User: The target is a gammaproteobacterial protein containing a methylated-DNA-[protein]-cysteine S-methyltransferase DNA binding domain, and the sequence may cover just one domain. The binder is a nanobody.

Target sequence: MTTPEQNRERIWQVVYRIPEGKVASYGQVAQQAGIPNAARLVGNTLRNLPAGTSLPWHRVVNSQGKISHPLNAPSHKEQKQRLVSEGVIFNKEKIPRSHFFW

Starting nanobody: QVQLQESGGGLVQPGGSLRLSCAASGTIRPIILMGWYRQAPGKERELVASIALGGITYYAESVEGRFTISRDNVKNTLYLQMNSLKPEDTAMYYCRDILFDSWGQGTQVTVSS

Predicted starting complex, target first:
């Protein structure tokens, strides 16, 4: 069993390795971090990132390939803008499987 | 603003060893996630290894078993022990504060007979 600090570090180690133009789901990140079935923990960890970090939280989406924030939320628009600038294509708010890193 | 200074590069024969150091200054806070990257001529910069403050490590497959990343949290210094060096390890090696995207200027490692 790993500590909460170790889990955050494992999640960080996975997320920063997602390359530009690629995405992963919260569940995929949890699996790669060695803490399967912890998608909610991944979401919470990314929500609580230290201020000013360059960790690419925007590259993490839900299992349907959609941004989890509500469509009209400022965070949804920011995440979509970052992904589009990296060459990610949305089809009716859904990211195709070809953009998934795992 | 953290400053990163690499040292320990050089010329070595295949099968040899080198130990790289990266001294961090300009901050009293612990650096949470540090890593070594390398860039060979004509290639993209790639991650070699990283280590978190609590000791969680990652190694690229190409170096696992040969390289060991470590850190001294009191000195705020990152190390890379490189053993069984191969010509394909030839590159400029960079230290990075990953979460805040700060880079050192690099140290050259050349593995050649």

Where is the site?

Model: It spans a helical stretch of the target, Gln6 to Arg17, and a loop around Ser54. All structures and binding changes here are computational predictions, with no laboratory measurement behind them. Numbering runs sequentially along each chain and follows no antibody scheme.

On the helix, the nanobody's CDR1 sets Leu33 against Gln13 and Tyr16 and Ile32 against Trp12, while framework Leu47 meets Tyr16 and Arg17. CDR2 lies along the same helix, and CDR3 reaches the loop. This starting design is the first incumbent, the best so far, to which new mutations are applied.

User: What happens with serine 50 to phenylalanine and leucine 99 to valine in the nanobody?

Model: Predicted binding is greatly reduced. In the incumbent, Ser50 in CDR2 hydrogen-bonds to target Gln13 and Tyr16, while Leu99 in CDR3 rests against target Thr53 and Leu55. The mutant cannot be placed reliably. Phenylalanine lacks serine's hydroxyl and valine has less reach than leucine, so either could be responsible.

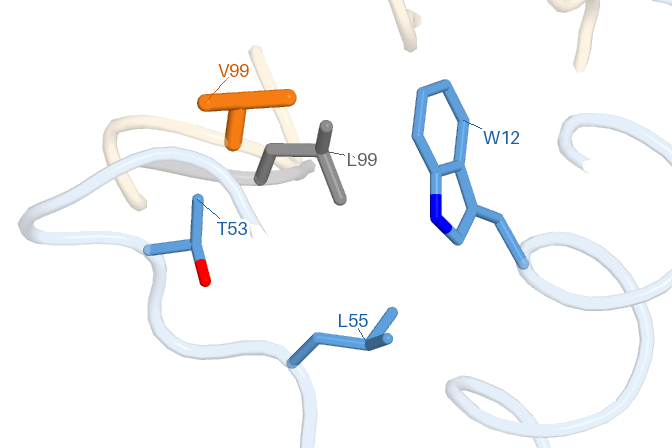
Leucine 99 to valine, overlaid on the incumbent's pose near Trp12, Thr53 and Leu55, with the old side chain gray, the new one orange and target residues blue. Dashes in these pictures mark polar contacts in a single prediction; the discussion ignores those that don't recur across predictions.

User: How about alanine 52 to arginine?

Model: The predicted effect is strongly negative. Ala52 in CDR2 sits against target Glu9, and with arginine no dependable complex emerges. A salt bridge might look possible, but there is probably too little room for so long a side chain.

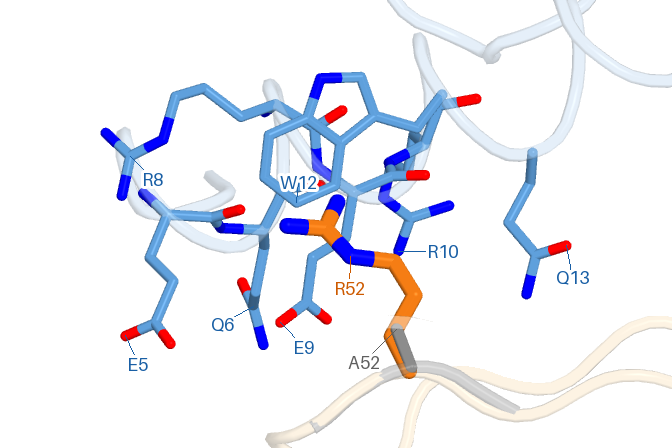
Alanine 52 to arginine, overlaid on the incumbent's pose beside target Arg8, Glu9, Trp12 and Gln13.

User: And serine 50 to lysine with tyrosine 58 to isoleucine?

Model: This design is a much poorer predicted binder, and its placement is uncertain. It removes both the Ser50 hydroxyl and the Tyr58 ring, which lies against target Arg17. Aromatic rings suit arginine's flat, charged end, so both CDR2 losses may matter.

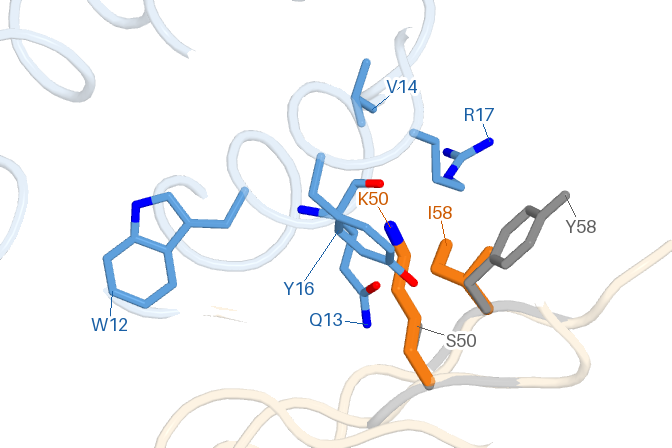
Serine 50 to lysine and tyrosine 58 to isoleucine, overlaid on the incumbent's pose near target Gln13, Tyr16 and Arg17.

User: What about phenylalanine 100 to aspartate with aspartate 101 to asparagine?

Model: Predicted affinity decreases sharply. In CDR3, Phe100 covers target Gly52 and Thr53, whereas Asp101 only grazes Ser54. Trading a ring for a small charged group plausibly costs that packing, but the mutations come together and their new contacts are unresolved.

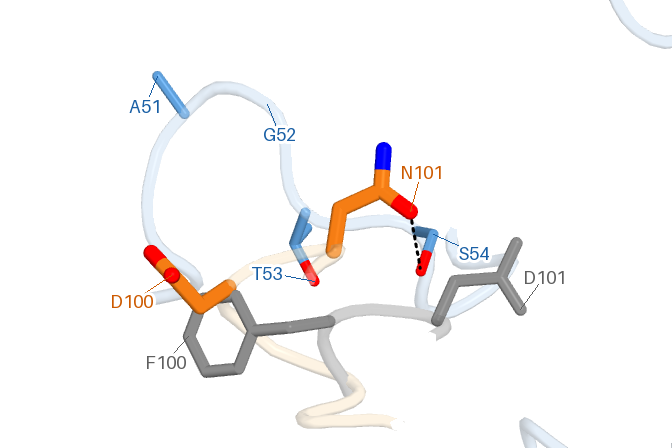
Phenylalanine 100 to aspartate and aspartate 101 to asparagine, beside target Ala51 through Ser54.

User: What do serine 50 to histidine and isoleucine 51 to leucine do?

Model: They greatly reduce predicted binding, leaving no trustworthy arrangement. Ile51 hardly reaches target Gln13, so suspicion falls on placing a bulky ring where the small serine bonds to the helix. An effect of leucine on CDR2's shape is also possible.

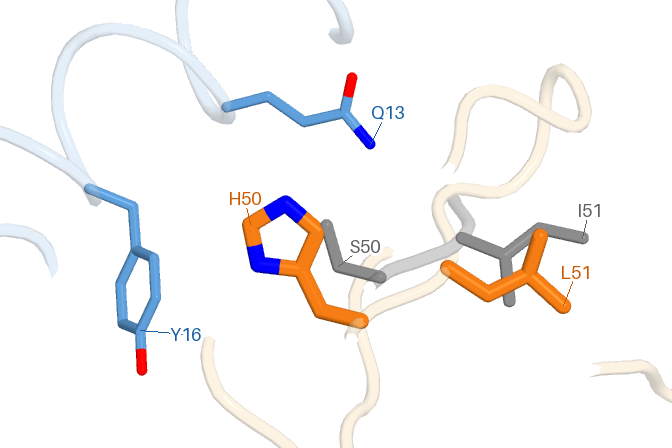
Serine 50 to histidine and isoleucine 51 to leucine, near target Gln13 and Tyr16.

User: What does arginine 96 to threonine do alone?

Model: It has a large negative predicted effect. Arg96, at the base of CDR3, only brushes target Ser54, and the mutant has no reliable placement, so contacts do not explain this. The arginine may help shape CDR3.

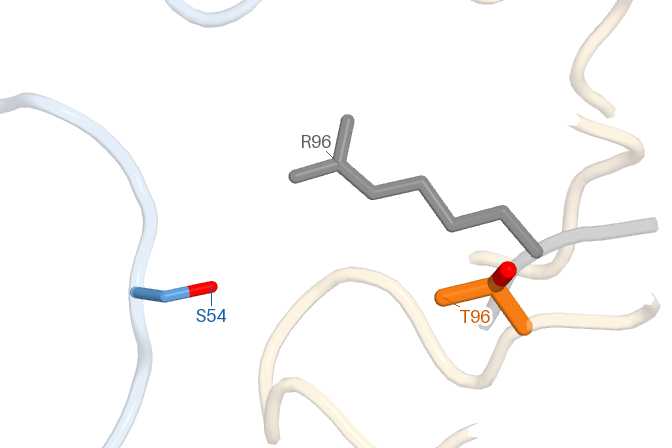
Arginine 96 to threonine, with target Ser54.

User: How does serine 50 to leucine fare with tyrosine 58 to glutamate?

Model: Predicted affinity decreases steeply, and the complex is poorly defined. Leucine's side chain cannot replace the hydrogen bonds to target Gln13 and Tyr16. Glutamate could in principle pair with target Arg17, but it gives up the ring's packing. Their separate costs are unknown.

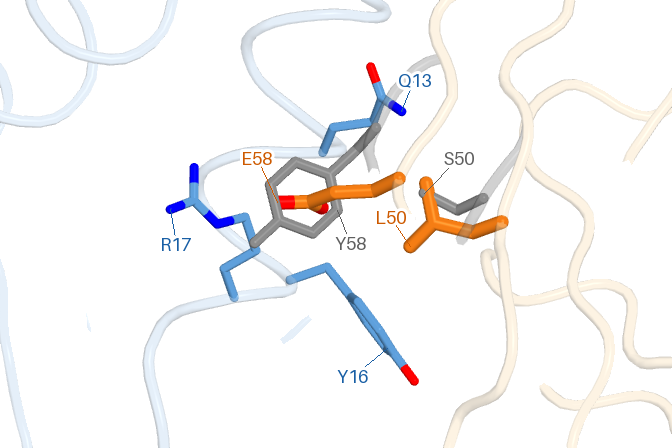
Serine 50 to leucine and tyrosine 58 to glutamate, near target Gln13, Tyr16 and Arg17.

User: And leucine 99 to aspartate with phenylalanine 100 to tryptophan?

Model: That is a poorer predicted binder, so the starting design remains the incumbent. Asp99 only skims the target loop, losing leucine's packing on Thr53 and Leu55 and its backbone hydrogen bonds with Ser54. Trp100 finds no consistent contact to replace phenylalanine's.

Elsewhere, binder Tyr37 gains packing and a hydrogen bond with target Tyr16, while Ser50 loses its bond to Tyr16 and gains a backbone one with target Gln13. Binder Leu47 leaves target Arg17. This rearrangement apparently fails to compensate for the loosened loop.

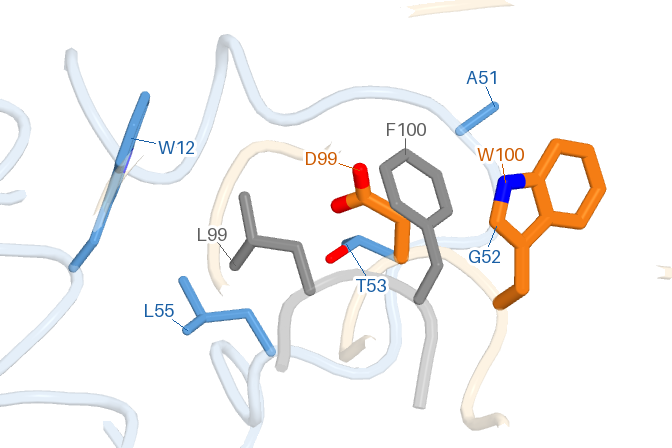
Leucine 99 to aspartate and phenylalanine 100 to tryptophan, near target Trp12, Gly52, Thr53 and Leu55.

User: What about leucine 53 to valine with tyrosine 58 to phenylalanine?

Model: Predicted binding is improved, and this design becomes the incumbent, carrying both mutations forward. Val53, like leucine, makes only glancing contact with target Glu9, and Phe58 keeps a ring against target Arg17. The tyrosine hydroxyl seems dispensable, but such similar contacts do not reveal which mutation helps or why.

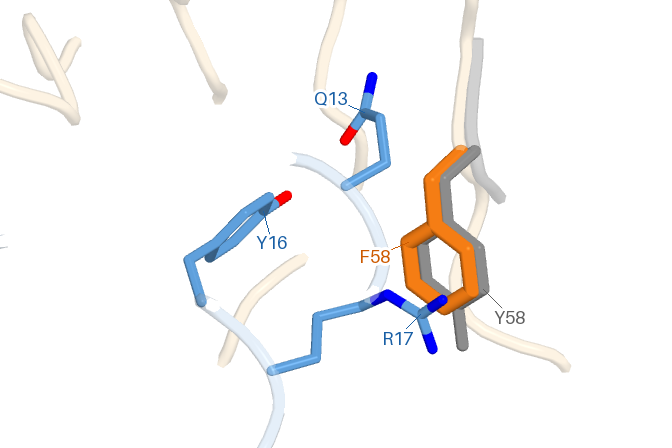
Tyrosine 58 to phenylalanine, with target Gln13, Tyr16 and Arg17.

User: What follows from valine 53 to asparagine and arginine 96 to glutamine?

Model: The predicted effect is strongly negative, with no convincing complex. Val53 scarcely meets target Glu9 and Arg96 now has no consistent target contact, so the interface offers little explanation. Both designs that replace Arg96 fare badly, which fits a structural role, although Asn53 may contribute here.

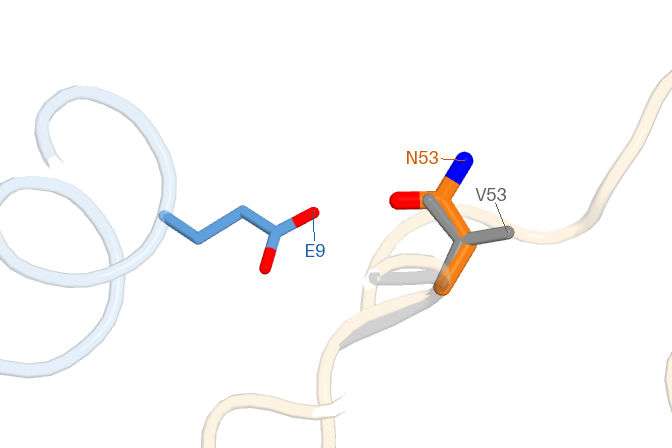
Valine 53 to asparagine, beside target Glu9.

User: How about glycine 54 to leucine?

Model: Predicted affinity decreases. Leu54 keeps glycine's backbone hydrogen bond to target Glu9 and adds packing against Glu5, Gln6 and Glu9, so more contact is not necessarily better. Glycine may allow a CDR2 turn that leucine strains, or this polar patch may be a poor home for a greasy side chain.

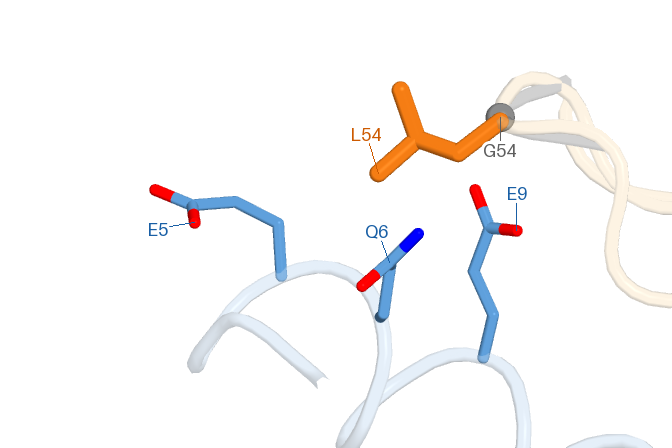
Glycine 54 to leucine, with target Glu5, Gln6 and Glu9.

User: And isoleucine 56 to lysine?

Model: This is a far poorer predicted binder. Ile56 in CDR2 nestles against target Gln6, Glu9 and Arg10, with backbone hydrogen bonds to Glu9 and Gln13. Lysine's contacts cannot be assigned. The site probably favors a compact, nonpolar group against the carbon stems of those residues, and Arg10 could repel a positive charge.

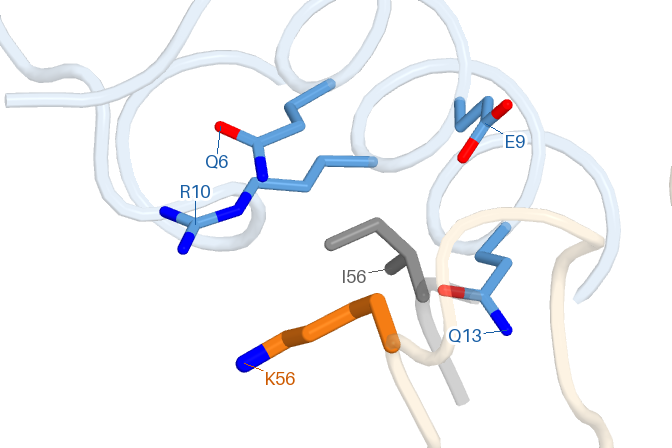
Isoleucine 56 to lysine, among target Gln6, Glu9, Arg10 and Gln13.

User: What happens with alanine 52 to lysine and aspartate 101 to threonine?

Model: Predicted binding is severely reduced, and no clear pose results. As with arginine, a long positive residue may crowd the spot where Ala52 meets target Glu9. Asp101 has just a light contact with target Ser54, but its replacement could also contribute.

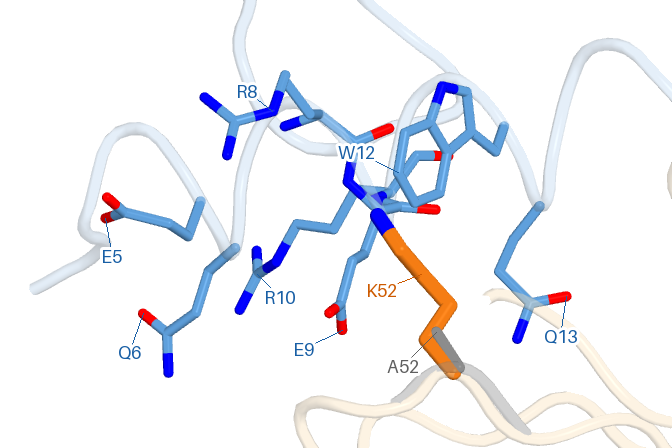
Alanine 52 to lysine, overlaid on the incumbent's pose beside target Arg8, Glu9, Trp12 and Gln13.

User: What about leucine 99 to tyrosine?

Model: Predicted affinity increases greatly, making this the new incumbent. Tyr99 retains leucine's packing against target Thr53 and Leu55 and the backbone-to-backbone bond with Ser54, and it also reaches Trp12, Leu49 and Pro50. It adds backbone hydrogen bonds to Thr53 and Ser54, and binder Asp101 gains one to Ser54. The ring likely fills a largely hydrophobic space between the target's helix and loop.

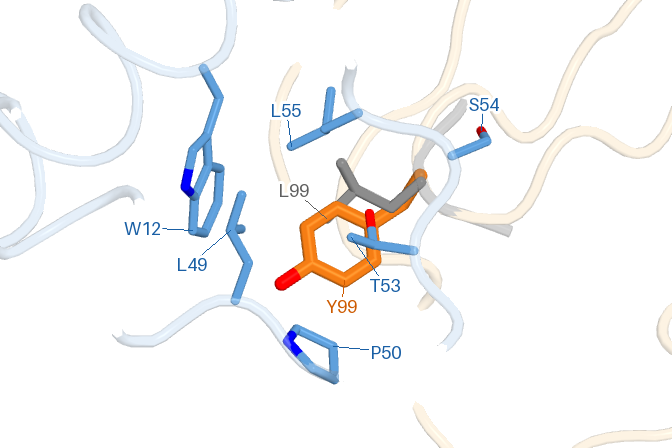
Leucine 99 to tyrosine, with target Trp12, Leu49, Pro50, Thr53, Ser54 and Leu55.

User: How does leucine 33 to glutamine fare?

Model: Its predicted effect is large and negative. Leu33 in CDR1 lies against target Tyr16, and the mutant cannot be positioned with confidence. A polar amide is presumably a worse partner for that aromatic surface.

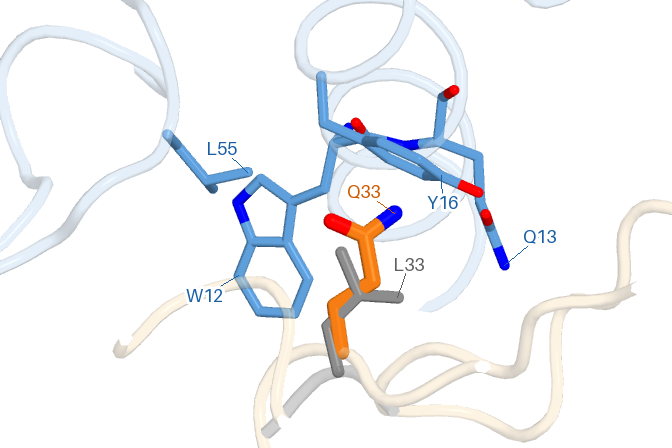
Leucine 33 to glutamine, overlaid on the incumbent's pose near target Trp12, Gln13, Tyr16 and Leu55.

User: And isoleucine 32 to leucine with isoleucine 56 to valine?

Model: The design is a better predicted binder and takes over as incumbent. Leu32 still meets target Trp12, and Val56 preserves the packing against target Gln6, Glu9 and Arg10 along with the backbone bonds. Binder Tyr99 loses a hydrogen bond to target Ser54, though their backbones stay paired. A subtly better fit is plausible, but the contacts do not explain the gain or single out either mutation.

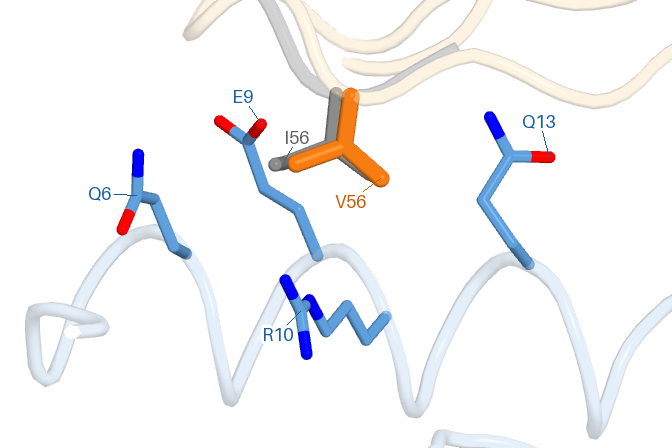
Isoleucine 56 to valine, among target Gln6, Glu9, Arg10 and Gln13.

User: Which design is best overall?

Model: That incumbent is, with far better predicted binding than the start and a confidently modelled interface. It carries isoleucine 32 to leucine, leucine 53 to valine, isoleucine 56 to valine, tyrosine 58 to phenylalanine and leucine 99 to tyrosine.

Final nanobody: QVQLQESGGGLVQPGGSLRLSCAASGTIRPILLMGWYRQAPGKERELVASIAVGGVTFYAESVEGRFTISRDNVKNTLYLQMNSLKPEDTAMYYCRDIYFDSWGQGTQVTVSS

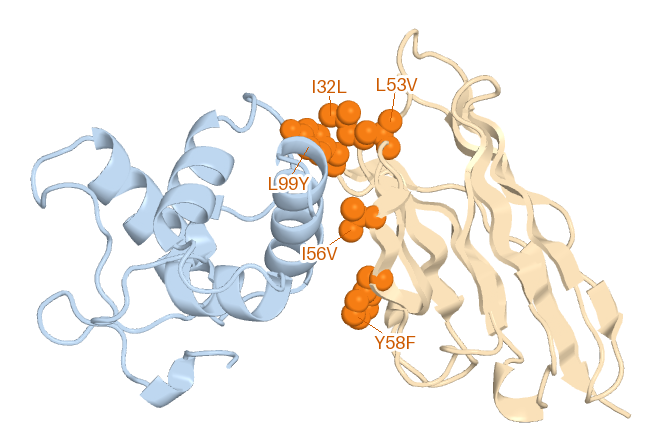
The whole final complex, with the target pale blue, the binder pale orange and side chains that differ from the start as orange spheres.

User: What does this target want from a binder?

Model: The predictions favor holding the helix and loop together. The clearest gain comes from tyrosine at binder position 99, which bridges target Trp12 and the loop. Beside it, Phe100 covers target Gly52 and Thr53, and Ile98 links target Tyr16 and Ser54.

Along the helix, they favor aliphatic side chains at binder positions 32, 33 and 56, an aromatic ring at 58 against target Arg17, and small residues at 52 and 54. Hydrogen-bonding serine at 50 also looks worth keeping, though its replacements all come with a second mutation.

They disfavor long positive side chains at 52 or 56, despite nearby target Glu9, as well as leucine at 54, glutamine at 33 and the loss of binder Arg96. On the weaker evidence of paired mutations, they also argue against bulk at 50 and aspartate at 99 or 100.